Mutating a nanobody against a bacterial cupin

The target is a bacterial mannose-6-phosphate isomerase-like protein of the cupin superfamily.

Target sequence: MIRRSGEYRTEQREEMRGGKGTVTIEHFWEPKTEMRSHTRMCAKLTIPPGGSIGFHPHDAEEEIFVVIRGTAEADDNGEVVQLGVGDTLLTGNGDGHAIRCTSEEPLELLAVIATY

Starting nanobody, numbered sequentially rather than by an antibody scheme: EVQLQESGGGLVQAGGSLRLSCAASGSILDEYNMGWYRQAPGKQREVVAVIFSSGKIYYVDSVKGRFTISRDNAKNTVYLQMNSLKPEDTAVYYCNVEPVGIYGDEEWGKGTLVTVSS

All structures here, and all judgments of whether binding rises, falls or holds, are computed rather than measured.

1. Would Tyr58Ile with Tyr103Phe compromise the binder's hold? Prediction: Yes, severely. In the starting design, our first template, CDR2's Tyr58 rests on target Phe55 and Pro57, and CDR3's Tyr103 on target Arg13 and Met41. The variant has no reliable pose, so we cannot tell whether the lost ring or the lost hydroxyl matters more.

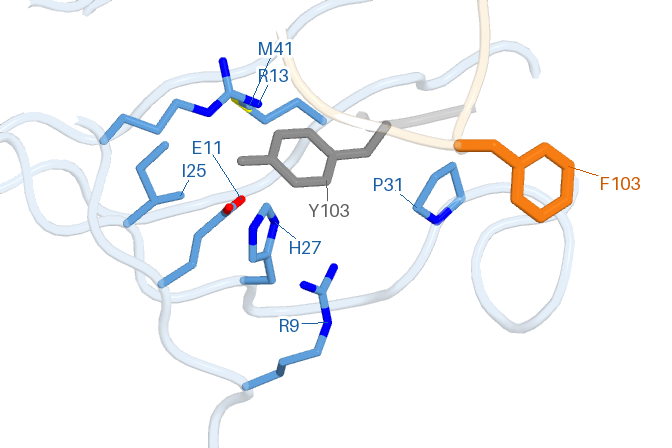
Tyr103Phe, overlaid on the earlier pose near target Arg13 and Met41, with the old side chain gray, the new orange and target residues blue. These views use one predicted model apiece and draw its polar contacts as dashes; some don't hold up in repeat predictions, and the text doesn't count them.

2. Where does Tyr58Ile with Asp105Tyr stand against the template? Prediction: Behind it, again without a dependable pose. CDR3's Asp105 gives up the charge that paired with target Arg13. Both setbacks share Ile58, hinting that target Phe55 and Pro57 prefer a ring, though neither trial isolates it.

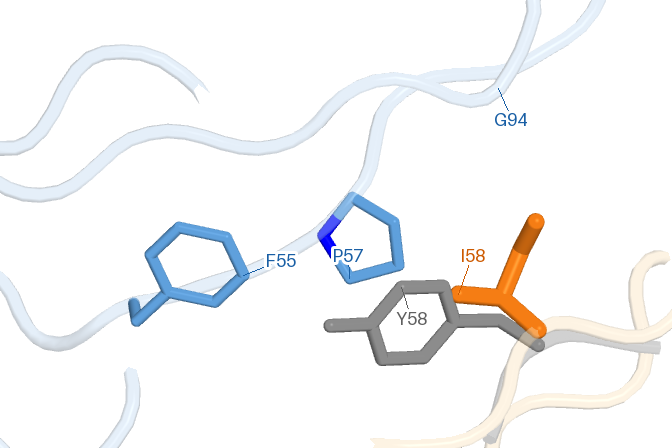
Tyr58Ile beside target Phe55 and Pro57.

3. Is Lys56Arg with Asp105Arg expected to enhance or reduce affinity? Prediction: Enhance it. In CDR2, Arg56 keeps lysine's salt bridge to target Asp59 and adds a hydrogen bond to target Asn93. Arg105 only grazes the target, giving up the bridge to its Arg13 but removing a like charge near its Glu11. Either mutation could be responsible, and both enter the template.

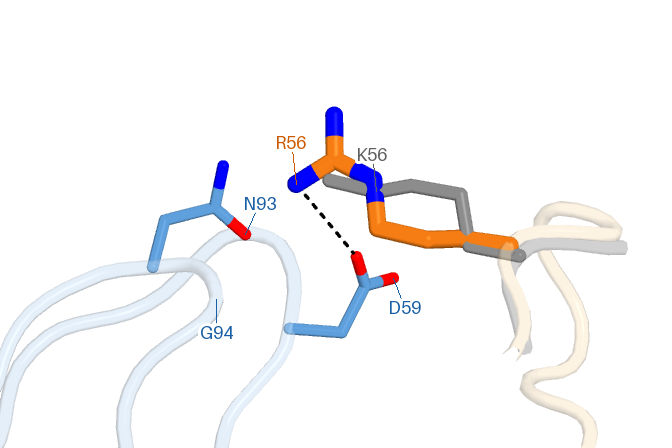
Lys56Arg with target Asp59 and Asn93.

4. Would Phe52Val, Ile102Leu and Tyr103Phe weaken the hold? Prediction: Yes, greatly, and the pose becomes uncertain. CDR2's Phe52 covered target Pro57, His58 and Asp59, a span valine probably cannot match. Ile102 touched target Pro31, while Tyr103 has no consistent contact in this template. The blame cannot be divided.

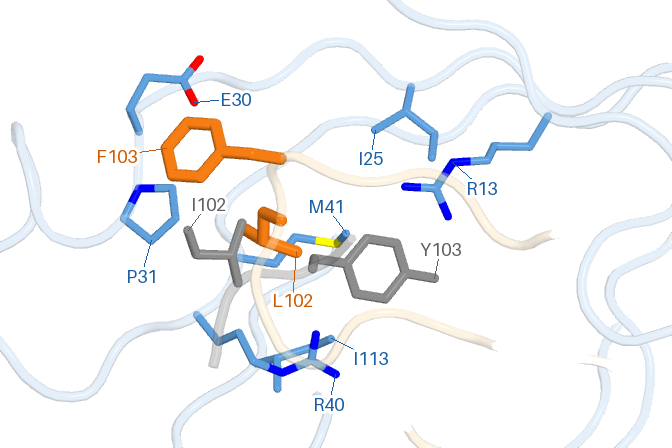
Ile102Leu and Tyr103Phe near target Arg13, Pro31 and Met41.

5. How does Asn96Met with Gly101Gln, both in CDR3, compare with the template? Prediction: About level, so the template stays. Position 96 makes no lasting contact before or after, and Gln101 merely brushes target Lys32. Some packing on target Arg17 and Pro31 disappears, at little apparent net cost.

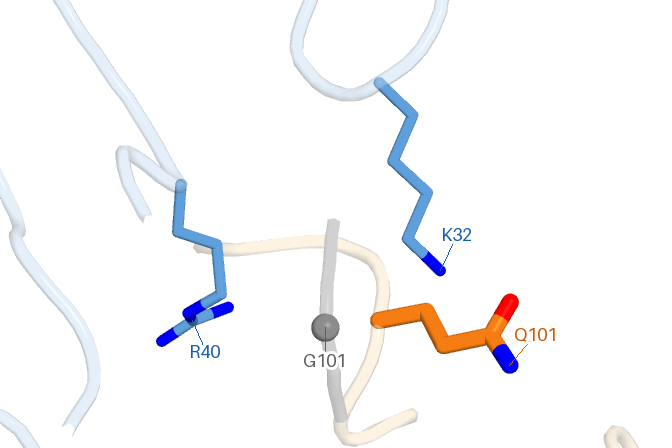
Gly101Gln near target Lys32 and Arg40.

6. Should Tyr58Trp with Gly101Ile raise or lower affinity? Prediction: Raise it, and both are kept. Trp58 offers a broader ring to the same target Phe55 and Pro57, while Ile101 packs against target Lys32, where glycine had no steady contact. Added nonpolar contact may explain the gain, which comes despite Arg56 losing its bond to target Asn93.

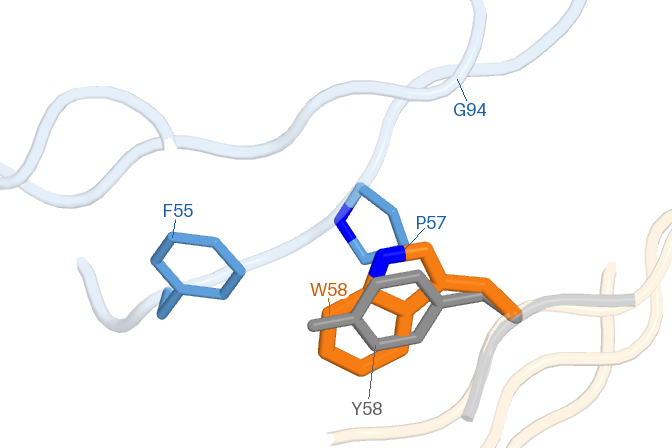
Tyr58Trp beside target Phe55 and Pro57.

7. Would Pro99Asp with Ile101Asp loosen the binder's grip? Prediction: Unlikely; it probably tightens. Asp101 replaces packing on target Lys32 with a salt bridge, while Asp99, like the proline, scarcely reaches target Arg40. Acidic side chains plausibly suit this basic patch. The pair is carried forward.

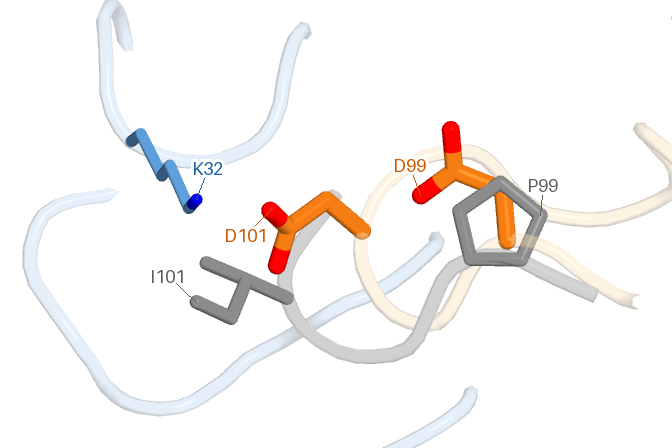
Ile101Asp and Pro99Asp, with target Lys32.

8. Where does Ile102Asn with Tyr103Gly rank against the template? Prediction: Ahead, becoming the new template. By now Tyr103 sits in a pocket of target Met16, Ile25, Met41 and Ile113, hydrogen-bonded to target Glu63. Gly103 abandons all this for a backbone hydrogen bond to target Arg13. Position 102 touches only lightly either way, and binder Val100 gains packing on target Arg40. Perhaps the loop settles better without the bulk.

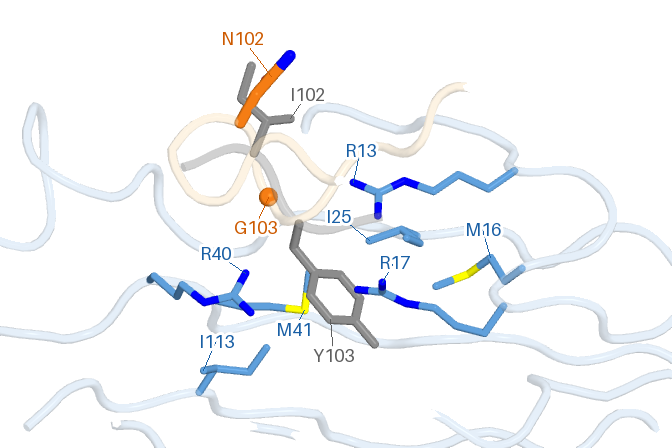
Tyr103Gly and Ile102Asn near target Arg13, Met16, Ile25, Met41 and Ile113.

9. Are Val50Ile, Phe52Asn and Gly104Pro expected to help or hurt affinity? Prediction: Hurt it badly. Ile50 meets target Pro57 as valine did, but Asn52 trades the ring's broad packing for a hydrogen bond to target Asp59. Pro104 keeps the backbone bond to target Arg13 and adds packing on target Met41 and Ile113, yet Gly103 loses its bond to that arginine and Glu106 its bridge to target Arg17. The missing ring and a stiffer CDR3 are both suspects.

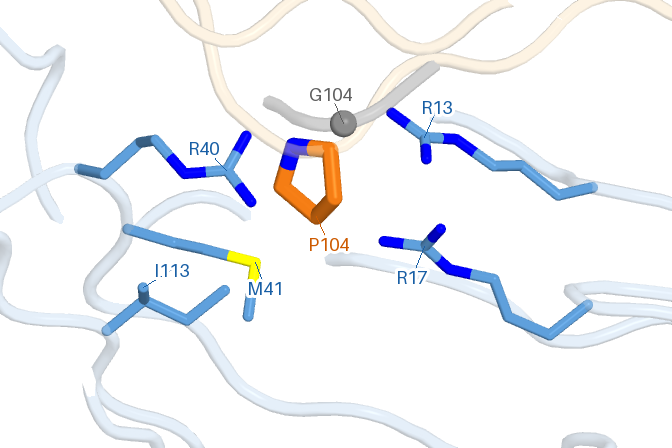
Gly104Pro near target Arg13, Met41 and Ile113.

10. Would Glu98Ala with Gly104Tyr compromise the hold? Prediction: Yes, probably. Alanine removes Glu98's salt bridges to target Arg17 and Arg40. Tyr104 enters the pocket at target Met16, Ile25 and Met41 and bonds to target Glu63, but binder positions 103 and 104 lose their backbone bonds to target Arg13. Filling the pocket apparently does not repay these losses.

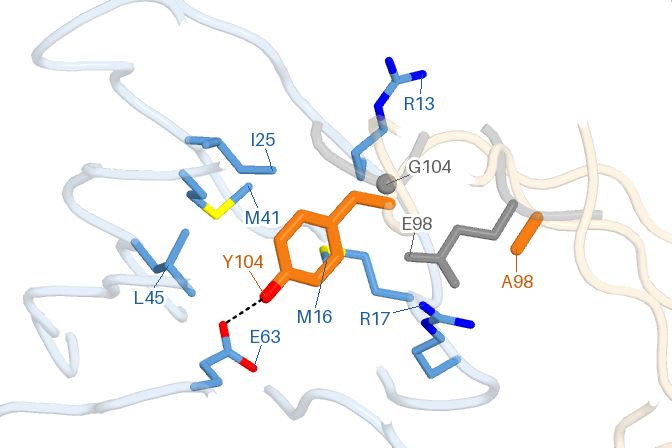
Gly104Tyr and Glu98Ala, with target Met16, Arg17, Met41 and Glu63.

11. Where does the combination of Met34Val, Ser53Ile and Gly103Ser stand? Prediction: Ahead of the template, and all three are adopted. Position 34 in CDR1 and position 53 in CDR2 make no steady target contact, before or after. Ser103 retains the backbone bond to target Arg13, and Asn102 gains one too. That may help, but indirect effects from the other mutations are also possible.

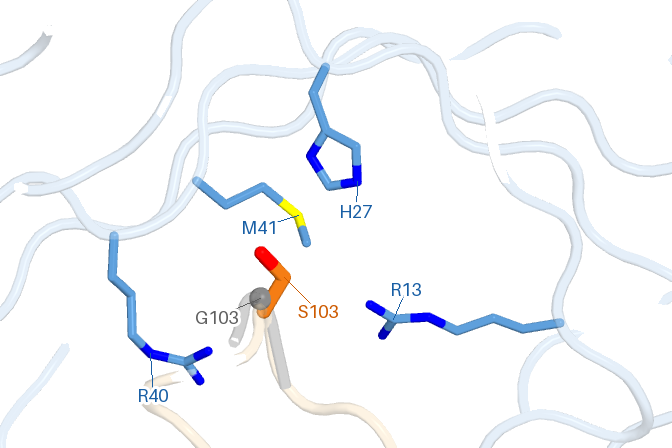
Gly103Ser near target Arg13, His27 and Met41.

12. Should Ser103Val with Gly104Arg enhance or reduce affinity? Prediction: Reduce it sharply. Val103 packs on target Arg40 and Met41, and Arg104, replacing a glycine that hardly touched, reaches into the pocket to pair with target Glu63. However, binder positions 102 and 103 lose their backbone bonds to target Arg13, and Arg105 loses the bridge it has by now formed with target Glu11. Bulk here seems to displace the loop.

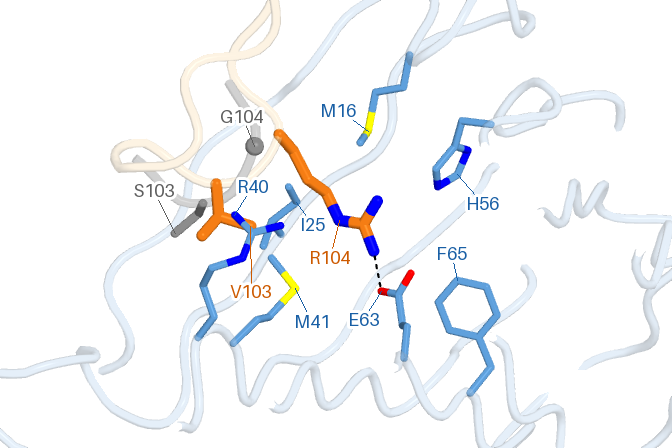
Gly104Arg and Ser103Val near target Met16, Arg40, Met41 and Glu63.

13. Would Asn102Glu, Gly104His and Glu106Tyr weaken the grip? Prediction: Yes, by a wide margin. His104 bonds to target Arg13 and Arg40, but positions 102 and 103 lose their backbone bonds to the former. Tyr106 packs on and hydrogen-bonds to target Arg17, yet cannot reproduce glutamate's salt bridge. Arg105's bridge to target Glu11 also goes. The new contacts appear to be poor substitutes.

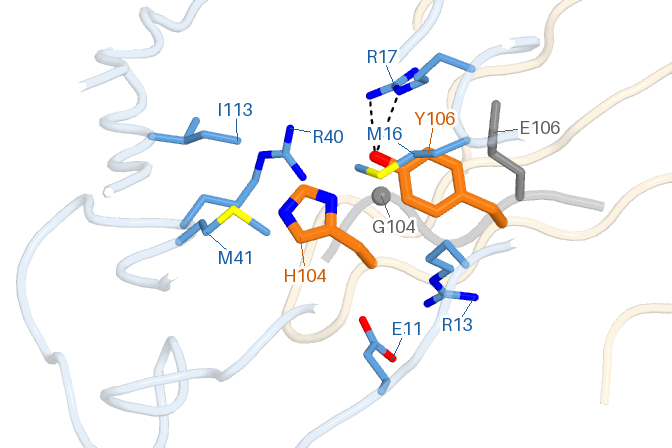
Gly104His and Glu106Tyr with target Arg13, Arg17 and Arg40.

14. How does Phe52Ile with Asn102Gln compare with the template? Prediction: Far behind. Gln102 preserves the backbone bond to target Arg13, whereas Ile52 touches target Asp59 but no longer Pro57 or His58. As with valine and asparagine, the absent ring is a likely cause, although Arg105 also loses its bridge to target Glu11.

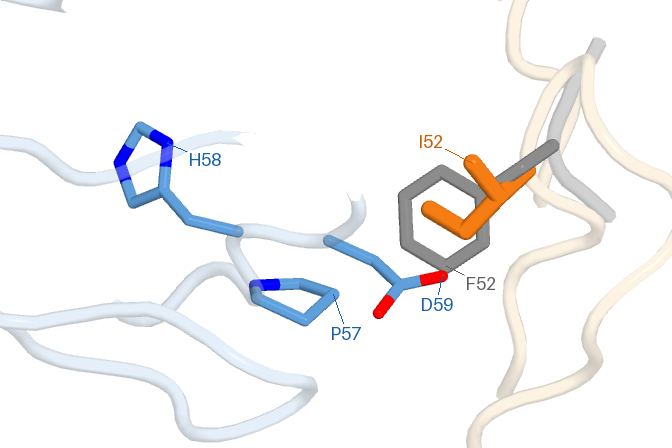
Phe52Ile beside target Pro57, His58 and Asp59.

15. Are Ser103Asn, Gly104Ala and Glu106Gln expected to raise or lower affinity? Prediction: Lower it substantially. Asn103 adds packing on target His27 and Pro31. It and Ala104 make backbone bonds to target Arg13, while Asn102 loses its own. Gln106 keeps glutamate's packing and hydrogen bond at target Arg17, but not the salt bridge. That charge may matter, as may glycine's flexibility at 104.

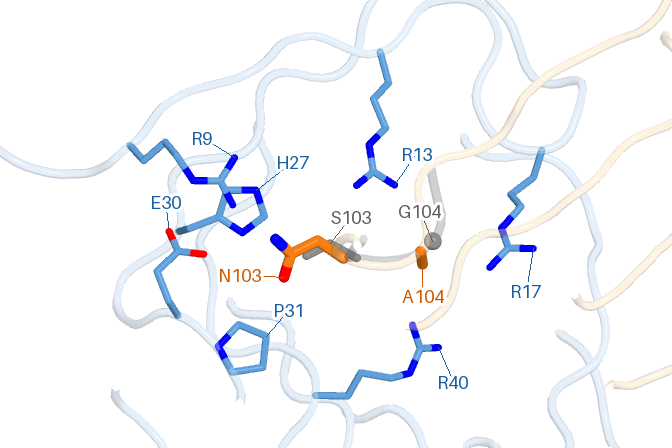
Ser103Asn and Gly104Ala near target Arg13, His27 and Pro31.

16. Would Val100Thr with Ser103Gly compromise the hold? Prediction: Unlikely; it stays about the same, and the template is unchanged. Threonine, shaped like valine, still packs on target Arg40, and Gly103 keeps the backbone bond to target Arg13. Asn102's bond to that arginine disappears, suggesting it is dispensable.

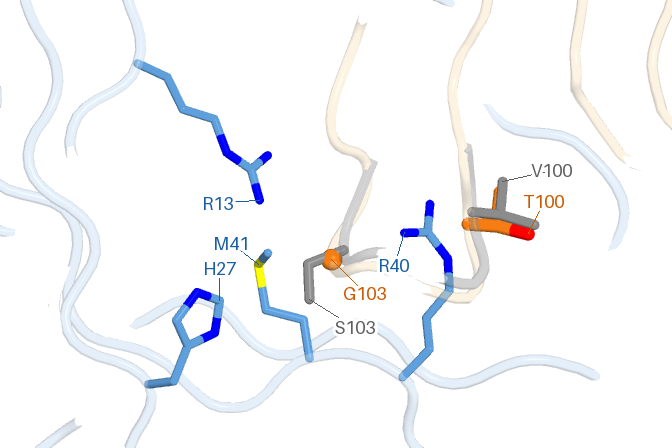
Ser103Gly and Val100Thr near target Arg13 and Arg40.

The best design is that of trial 11, predicted to bind far better than the start, with a confidently modelled interface. It carries Met34Val, Ser53Ile, Lys56Arg, Tyr58Trp, Pro99Asp, Gly101Asp, Ile102Asn, Tyr103Ser and Asp105Arg.

Final sequence: EVQLQESGGGLVQAGGSLRLSCAASGSILDEYNVGWYRQAPGKQREVVAVIFISGRIWYVDSVKGRFTISRDNAKNTVYLQMNSLKPEDTAVYYCNVEDVDNSGREEWGKGTLVTVSS

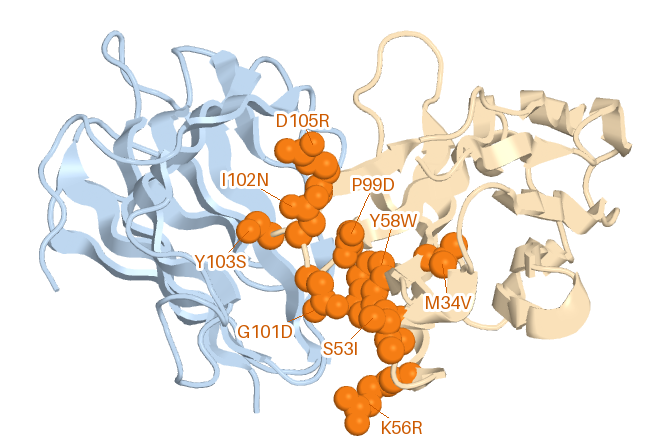
The final complex, with the target pale blue, the binder pale orange and side chains that differ from the start as orange spheres.

What does this target want from a binder? Every trial combined mutations, so the preferences are inferred. In CDR2, the predictions favor aromatic rings, Phe52 and Trp58, over the target's stretch from Phe55 to Asp59, with Ser54 and a positive residue at 56 engaging that aspartate. In CDR3, they favor acids facing the target's basic residues: Glu98 to Arg17 and Arg40, Asp101 to Lys32, and Glu106 to Arg17. They also favor serine or glycine at 103, with its backbone bonded to target Arg13, glycine at 104, and Arg105 near target Glu11. The unmutated framework residues Tyr37 and Trp108 add packing on target Arg17.

The predictions argue against removing the ring at 52 or 58, neutralizing 98 or 106, and replacing Gly104, even with a side chain that fills the pocket beside target Met41.